# Minibinder variants against a DUF2059 domain-containing protein

The target is a DUF2059 domain-containing protein from the Rhizobium/Agrobacterium group. Its binding site is mostly helical, combining a hydrophobic stretch near the N terminus with a second nonpolar patch bordered by charged side chains.

Target sequence: MLIKTVRKMFSRKTAGAAMIGFMANSAVAGPVETAFFNATVQYVALKRGSVECGKPDGEHIAYKQRVLGMLGRLPNANLIVADREMERAFEREVTKYNPTCSDALLARYQSTLASGVEQSMGALTEAVLKELYR

Starting binder, 84 residues: SLETAFMYDLALARHDLQIEVAADPTPETERRVVKKLRSWLRSWFRKHGVDLSEEEFEELFRLLKEELLRQLRAAEEERRRAAQ

Computed backbone of the complex, before any changes:
């Protein structure tokens, strides 16, 4: 499993560092974590659209509520940590990139609205339901 | 943490590669995105100072490549179903 392999590699390379996840049982939660990071990519695109391009705030606010609401169906999900991870992902991207509205950012924002939100929510929902009924 | 940063950056990279394939779904484009994935992976570990042996790098790339190709096949199947 990709996530287990990544965790093994990073645990060997980082002395004593605890990997803080929003899932209490990381061995079982791999697909949910993968879907969560995919959803976080969409969230960041929506929020950058609002902050950098003046797009409505409602889109990223509503989407984060959908993501956290779906995760909240899992008893082992830490929504405070998940919320924090989504916001840190946004902060990291803003630090990495020129914080000006670009054609590339607008294209990503529109692609996210057109399909990315529903595709990522579909994958997250599937992963959550699979975890609930395994 | 470095693991969390990697997982997010990987999700972003794969998202962009899937968009590239969706825009031009040819074997040439698939070969190009696989090559981009390999280059991205080397660049990411170099940038973040994570020293991987060649064996470790090749194993991780193999897993990432398999996952990407699986996602591309699922996207093809989804397009086929939507056309029915």
């Amino acid at each position: 499993m990709l996530i287990k392999t990544v965790r093994k590699m990073f645990s060997r390379k980082t002395a004593g560092a605890a990997m803080i996840g929003f899932m209490a049982n990381s061995a079982v939660a791999g697909p949910v974590e993968t879907a969560f990071f995919n959803a976080t990519v969409q969230y960041v695109a929506l929020k950058r659209g609002s902050v950098e391009c003046g797009k409505p705030d409602g889109e990223h606010i509503a989407y984060k509520q959908r993501v956290l609401g779906m995760l909240g169906r899992l008893p082992n999900a830490n929504l405070i940590v998940a919320d924090r991870e989504m916001e840190r992902a946004f902060e990291r991207e803003v630090t990495k990139y020129n914080p000006t509205c670009s054609d590339a950012l607008l294209a990503r924002y529109q692609s996210t609205l057109a399909s990315g939100v529903e595709q990522s929510m579909g994958a997250l929902t599937e992963a959550v339901l699979k975890e609930l009924y395994r | 943490s470095l693991e969390t940063a990697f997982m997010y950056d990987l999700a972003l990279a794969r998202h962009d590669l899937q968009i590239e394939v969706a825009a031009d779904p040819t074997p040439e484009t698939e070969r190009r995105v696989v090559k981009k994935l390999r280059s991205w992976l080397r660049s990411w570990f170099r940038k973040h100072g994570v020293d991987l042996s060649e064996e470790e790098f090749e194993e991780l790339f193999r897993l990432l490549k398999e996952e990407l190709l699986r996602q591309l096949r699922a996207a093809e199947e989804e397009r086929r179903r939507a056309a029915q």

The binder's first helix runs from target V6 and F10 across F37 and V41 to the charged R92, E93 and R108. Its other two helices and the loop between them cover the target's N-terminal helix. All structures and binding effects described here are computed predictions, with no laboratory measurement behind them. Each design is compared with the working design, the best so far, which is initially the starting binder.

## 1. Binder positions 12 and 64

Here L to N at position 12 with L to I at position 64 lowers predicted binding. In the working design, binder L12 rests on target V41 and binder L64 on target L2. The variant cannot be placed reliably, so its contacts are unknown, although polar asparagine is plausibly a poor partner for valine.

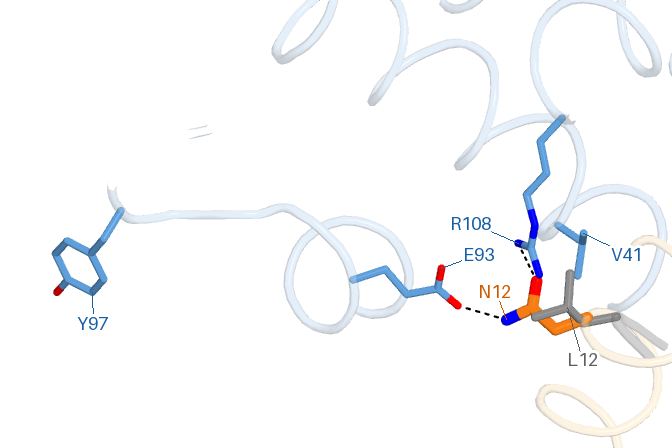
L to N at position 12 near target V41, E93 and R108, with the old side chain gray, the new one orange and target residues blue. Here and below, any dashes link polar atoms that lie close in one sampled model; the text counts only contacts that most of the models share.

## 2. Binder positions 8 and 44

In simulations of the complex, the variant with Y to I at position 8 and W to Q at position 44 is predicted to bind less favorably than the working design. Binder Y8 lies against target T40, V41, V44 and A89 and hydrogen-bonds to E93, while binder W44 covers target F10. The variant's arrangement is uncertain, but removing either aromatic side chain could reduce packing.

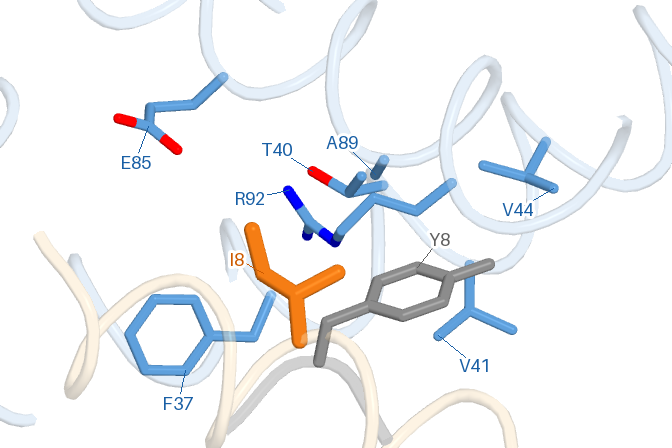
Y to I at position 8, with target F37, T40, V41, V44 and A89.

## 3. Binder positions 9 and 52

Following D to Y at position 9 and L to M at position 52, the binder is predicted to bind much more weakly. Binder D9 forms a salt bridge with target R92, and binder L52 touches target M9. No dependable model of the new complex emerges. Tyrosine lacks the charge for that bridge, which may contribute.

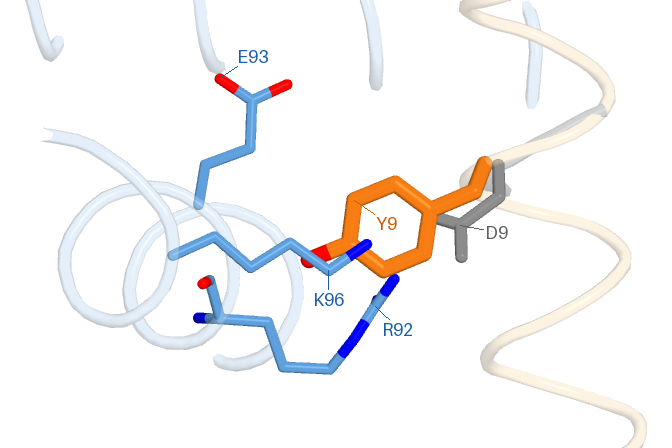
D to Y at position 9, overlaid on the working design's pose near target R92, E93 and K96.

## 4. Binder positions 8 and 9

Here Y to N at position 8 with D to Q at position 9 sharply lowers computed binding. The edits remove both the ring beside target V41 and the negative charge facing target R92. Either loss could matter, and the variant's placement is too uncertain to tell them apart.

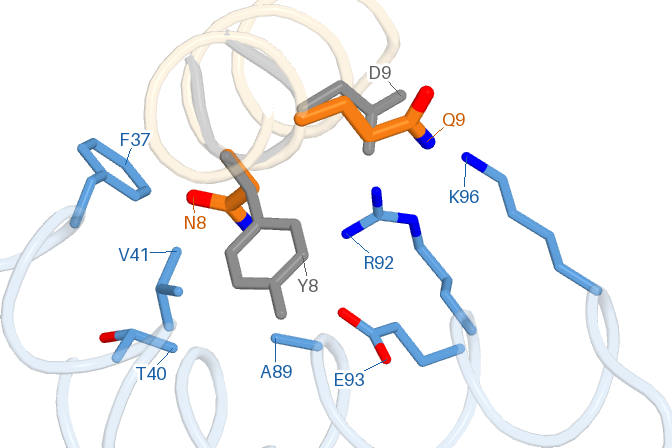
Y to N at position 8 and D to Q at position 9, overlaid on the working design's pose near target V41, R92 and E93.

## 5. Binder positions 8 and 16

In simulations, the variant with Y to F at position 8 and D to E at position 16 shows far less favorable predicted binding than the working design. Phenylalanine lacks the hydroxyl that bonds to target E93, and glutamate lengthens the acid that pairs with target R108. Both edits are conservative, and without a trustworthy structure the contacts do not explain so large a drop.

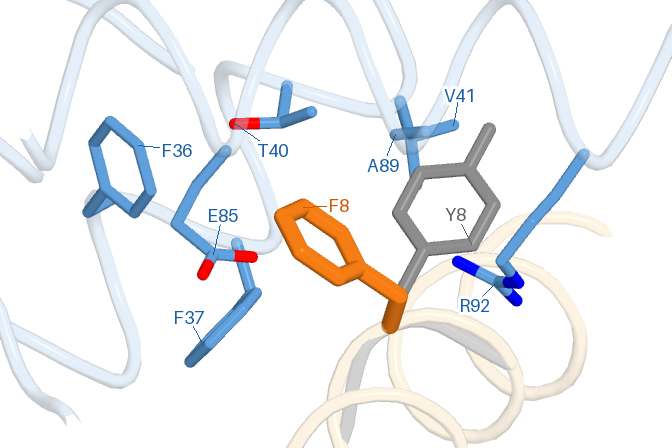
Y to F at position 8, overlaid on the working design's pose near target F37, T40, V41 and A89.

## 6. Binder positions 3 and 8

Following E to F at position 3 and Y to W at position 8, the binder is expected to bind much more weakly. Binder E3 lies along target V6, R7, F10 and M19, pairing its charge with R7. The new contacts are unresolved. Bulkier side chains may fit poorly at either position.

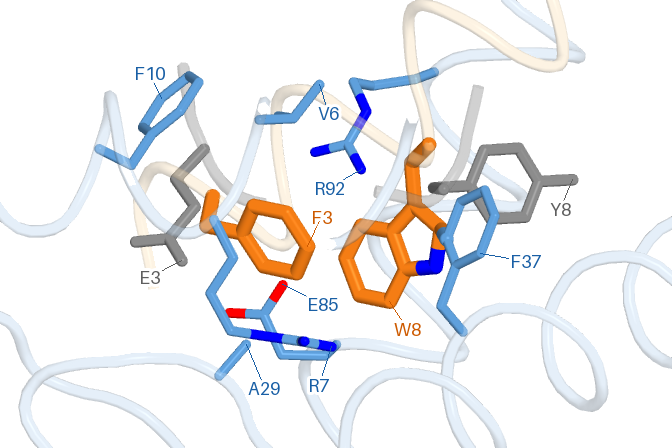
E to F at position 3 and Y to W at position 8, with target V6, R7, F10, F37 and R92.

## 7. Binder positions 8 and 64

Here Y to S at position 8 with L to I at position 64 greatly lowers predicted binding. The variant has no well-defined position on the target. Serine is probably too small to fill the tyrosine's space between target V41 and A89, though this pair does not isolate its effect.

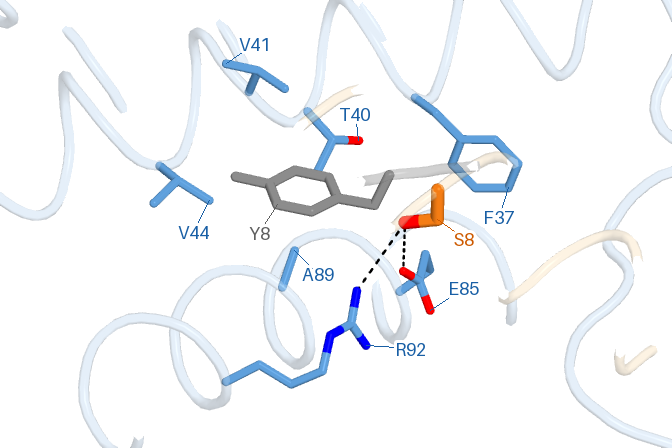
Y to S at position 8, with target T40, V41, V44 and A89.

## 8. Binder positions 5 and 64

In simulations, the variant with A to D at position 5 and L to I at position 64 is predicted to bind far more favorably than the working design. Binder A5 only grazes target R92, whereas D5 lies against it and forms salt bridges with target R88 and R92. Binder I64 keeps the contact with target L2. Binder T4, E56 and L63 gain contacts with target E85, M9 and L2, respectively.

An acid beside neighboring arginines is the likeliest source of the gain, although the aspartate is not tested alone. Both edits are carried forward.

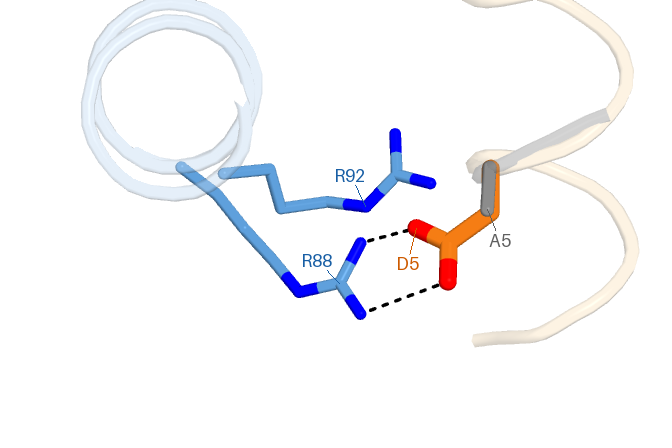
A to D at position 5, with target R88 and R92.

## 9. Binder positions 12 and 52

Following L to F at position 12 and L to Y at position 52, modelled binding is much weaker than in the new working design. Binder F12 reaches beyond target V41 to V44 and E93, while binder Y52 only brushes target M9. Despite some gains elsewhere, binder E3 loses its salt bridge to target R7 and binder T4 leaves target F37. The larger residue at position 12 may shift the first helix.

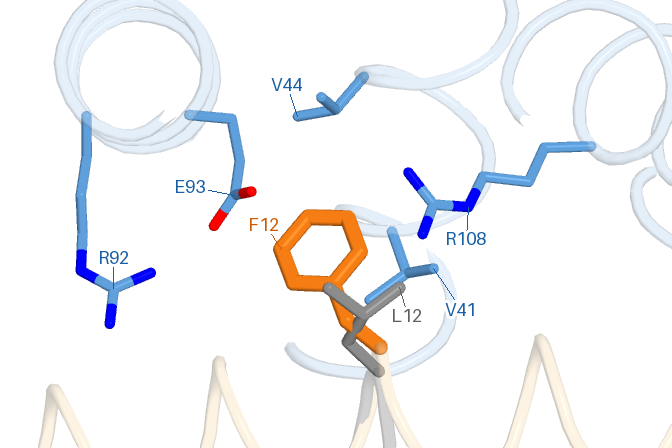
L to F at position 12, with target V41, V44 and E93.

## 10. Binder positions 8 and 12

Here Y to L at position 8 with L to Y at position 12 strongly lowers computed binding. Binder L8 touches target F37, A89 and R92 but gives up T40, V41, V44 and E93. Binder Y12 reaches target V41 and E93, yet a ring one helical turn along apparently cannot replace the one at position 8.

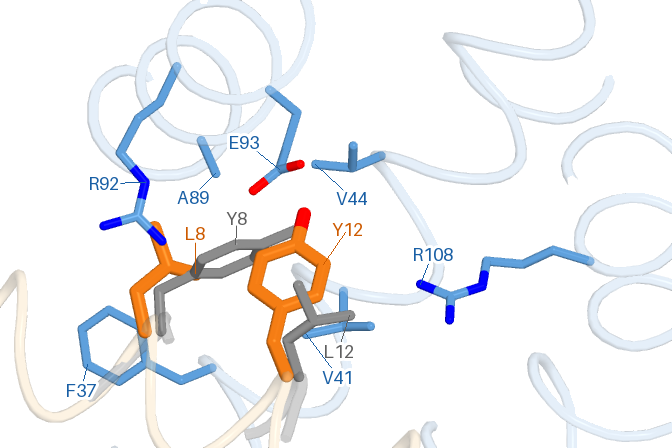
Y to L at position 8 and L to Y at position 12, with target F37, V41, A89 and E93.

## 11. Binder positions 3 and 11

In simulations, the variant with E to W at position 3 and A to V at position 11 shows far less favorable computed binding than the working design. Binder W3 adds contact with target I3 but forfeits the salt bridge to R7, and binder V11 adds target V41. Farther along, binder H15 loses target V41 and binder D16 loses its bridge to target R108. This suggests that the added bulk displaces the helix.

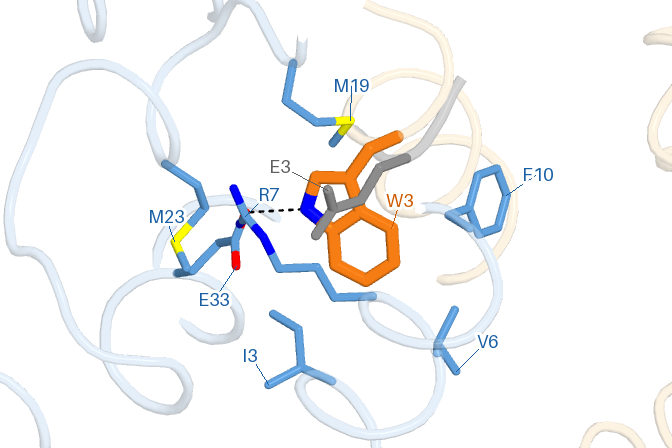
E to W at position 3, with target I3, V6, R7 and F10.

## 12. Binder positions 8 and 45

Following Y to F at position 8 and F to W at position 45, the binder is predicted to bind about as strongly as before. Binder F8 retains most of the tyrosine's packing without the hydrogen bond to target E93, and binder W45 still meets target F10. In this background, the ring at position 8 seems to matter more than its hydroxyl. Neither edit is kept.

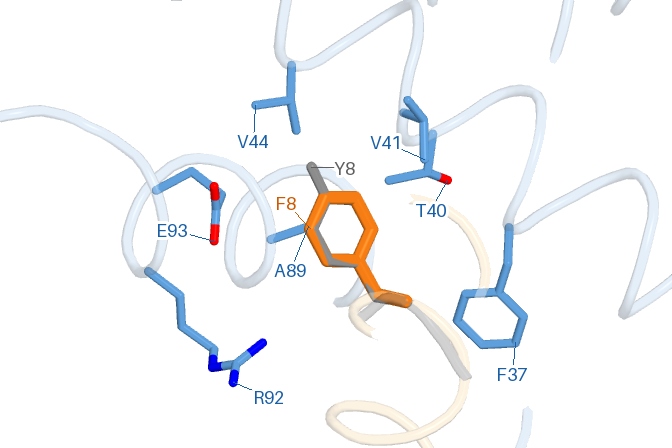
Y to F at position 8, with target T40, V41, V44, A89 and E93.

## 13. Binder positions 50 and 52

Here V to I at position 50 with L to Y at position 52 raises predicted binding. In the binder's loop, I50 keeps valine's contact with target K13 and extends to F10, while binder Y52 rests on target M9. Binder F45 also gains target M9. Fuller hydrophobic packing may outweigh the losses, which include binder E3's salt bridge to target R7 and binder D51's backbone hydrogen bond to target K13.

Both edits are carried forward. Since tyrosine at position 52 is tolerated here, F12 is the likelier liability in design 9.

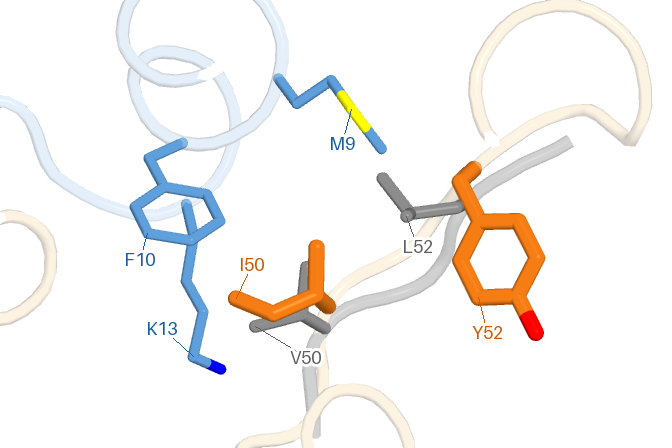
V to I at position 50 and L to Y at position 52, with target M9, F10 and K13.

## 14. Binder positions 9 and 50

In simulations, the variant with D to Q at position 9 and I to Y at position 50 is predicted to bind less favorably than the updated working design. Binder Q9 trades the salt bridge with target R92 for a hydrogen bond to target E93, which loses its bond to binder Y8. Binder Y50 keeps target F10 and K13, so the missing charge is the more evident candidate for the decline.

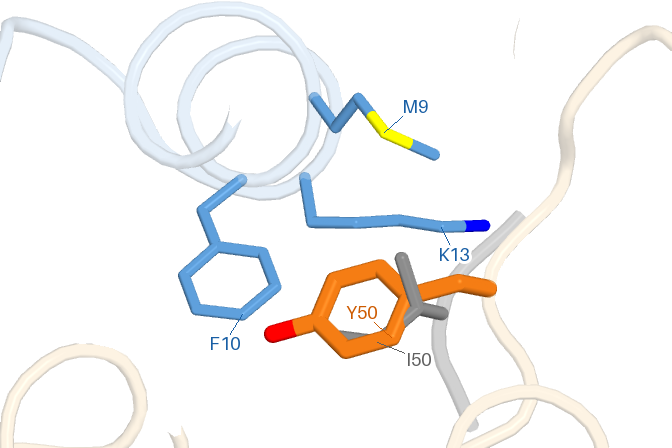
I to Y at position 50, with target M9, F10 and K13.

## 15. Binder positions 4 and 68

Following T to A at position 4 and L to F at position 68, the binder is expected to bind more weakly. Binder A4 still touches target F37 but loses threonine's packing and hydrogen bond with target E85. That loss is a plausible cause, since neither residue at position 68 consistently touches the target, though an effect within the binder remains possible.

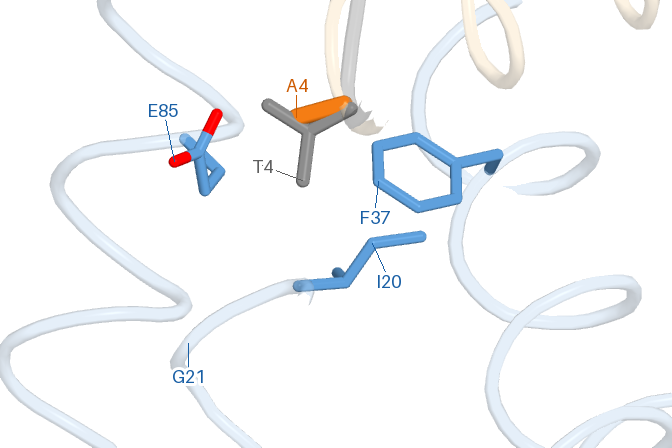
T to A at position 4, with target F37 and E85.

## 16. Binder positions 5 and 8

Here D to A at position 5 with Y to N at position 8 steeply lowers computed binding. The edits remove the acid paired with target R88 and R92 and the ring lying between target V41 and A89. The resulting complex cannot be modelled with confidence, and both losses probably contribute.

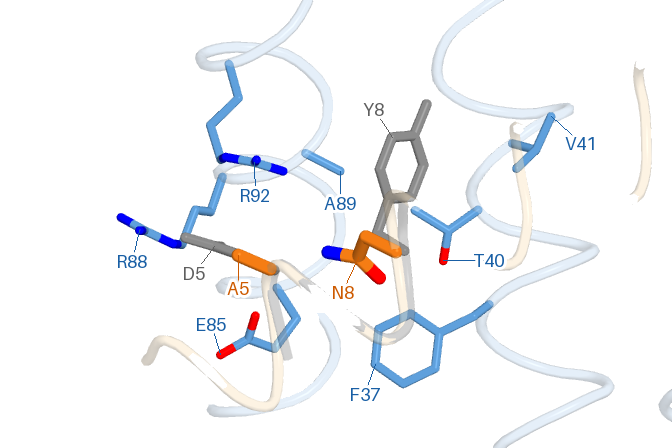
D to A at position 5 and Y to N at position 8, overlaid on the working design's pose near target V41, R88, A89 and R92.

## The resulting binder

Design 13 is the best overall and is predicted to bind far better than the start, with a confidently modelled interface. It carries A to D at position 5, V to I at position 50, L to Y at position 52 and L to I at position 64.

Final sequence: SLETDFMYDLALARHDLQIEVAADPTPETERRVVKKLRSWLRSWFRKHGIDYSEEEFEELFRLIKEELLRQLRAAEEERRRAAQ

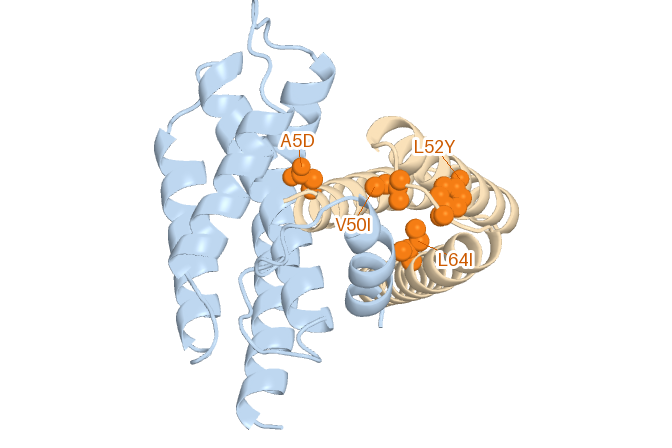
The final complex, with the target pale blue, the binder pale orange and side chains that differ from the start as orange spheres.

## What this target wants from a binder

The predictions favor a first helix with acids flanking an aromatic anchor. Binder D5, D9 and D16 meet the target arginines R88, R92 and R108, while binder T4 hydrogen-bonds to target E85. Position 8 suits tyrosine, or phenylalanine in one background, against the target patch around V41 and A89.

Along the target's N-terminal helix, the models favor hydrophobic cover. Binder F6, W44, F45, I50 and Y52 surround target M9 and F10, and binder L60, L63 and I64 meet target L2.

The predictions argue against removing the acids at positions 5 and 9, placing tryptophan or a nonaromatic residue at position 8, and adding bulk at positions 3 and 11. At position 12, they favor leucine over asparagine or an aromatic ring. Because every design pairs two edits, these preferences for single positions remain inferences.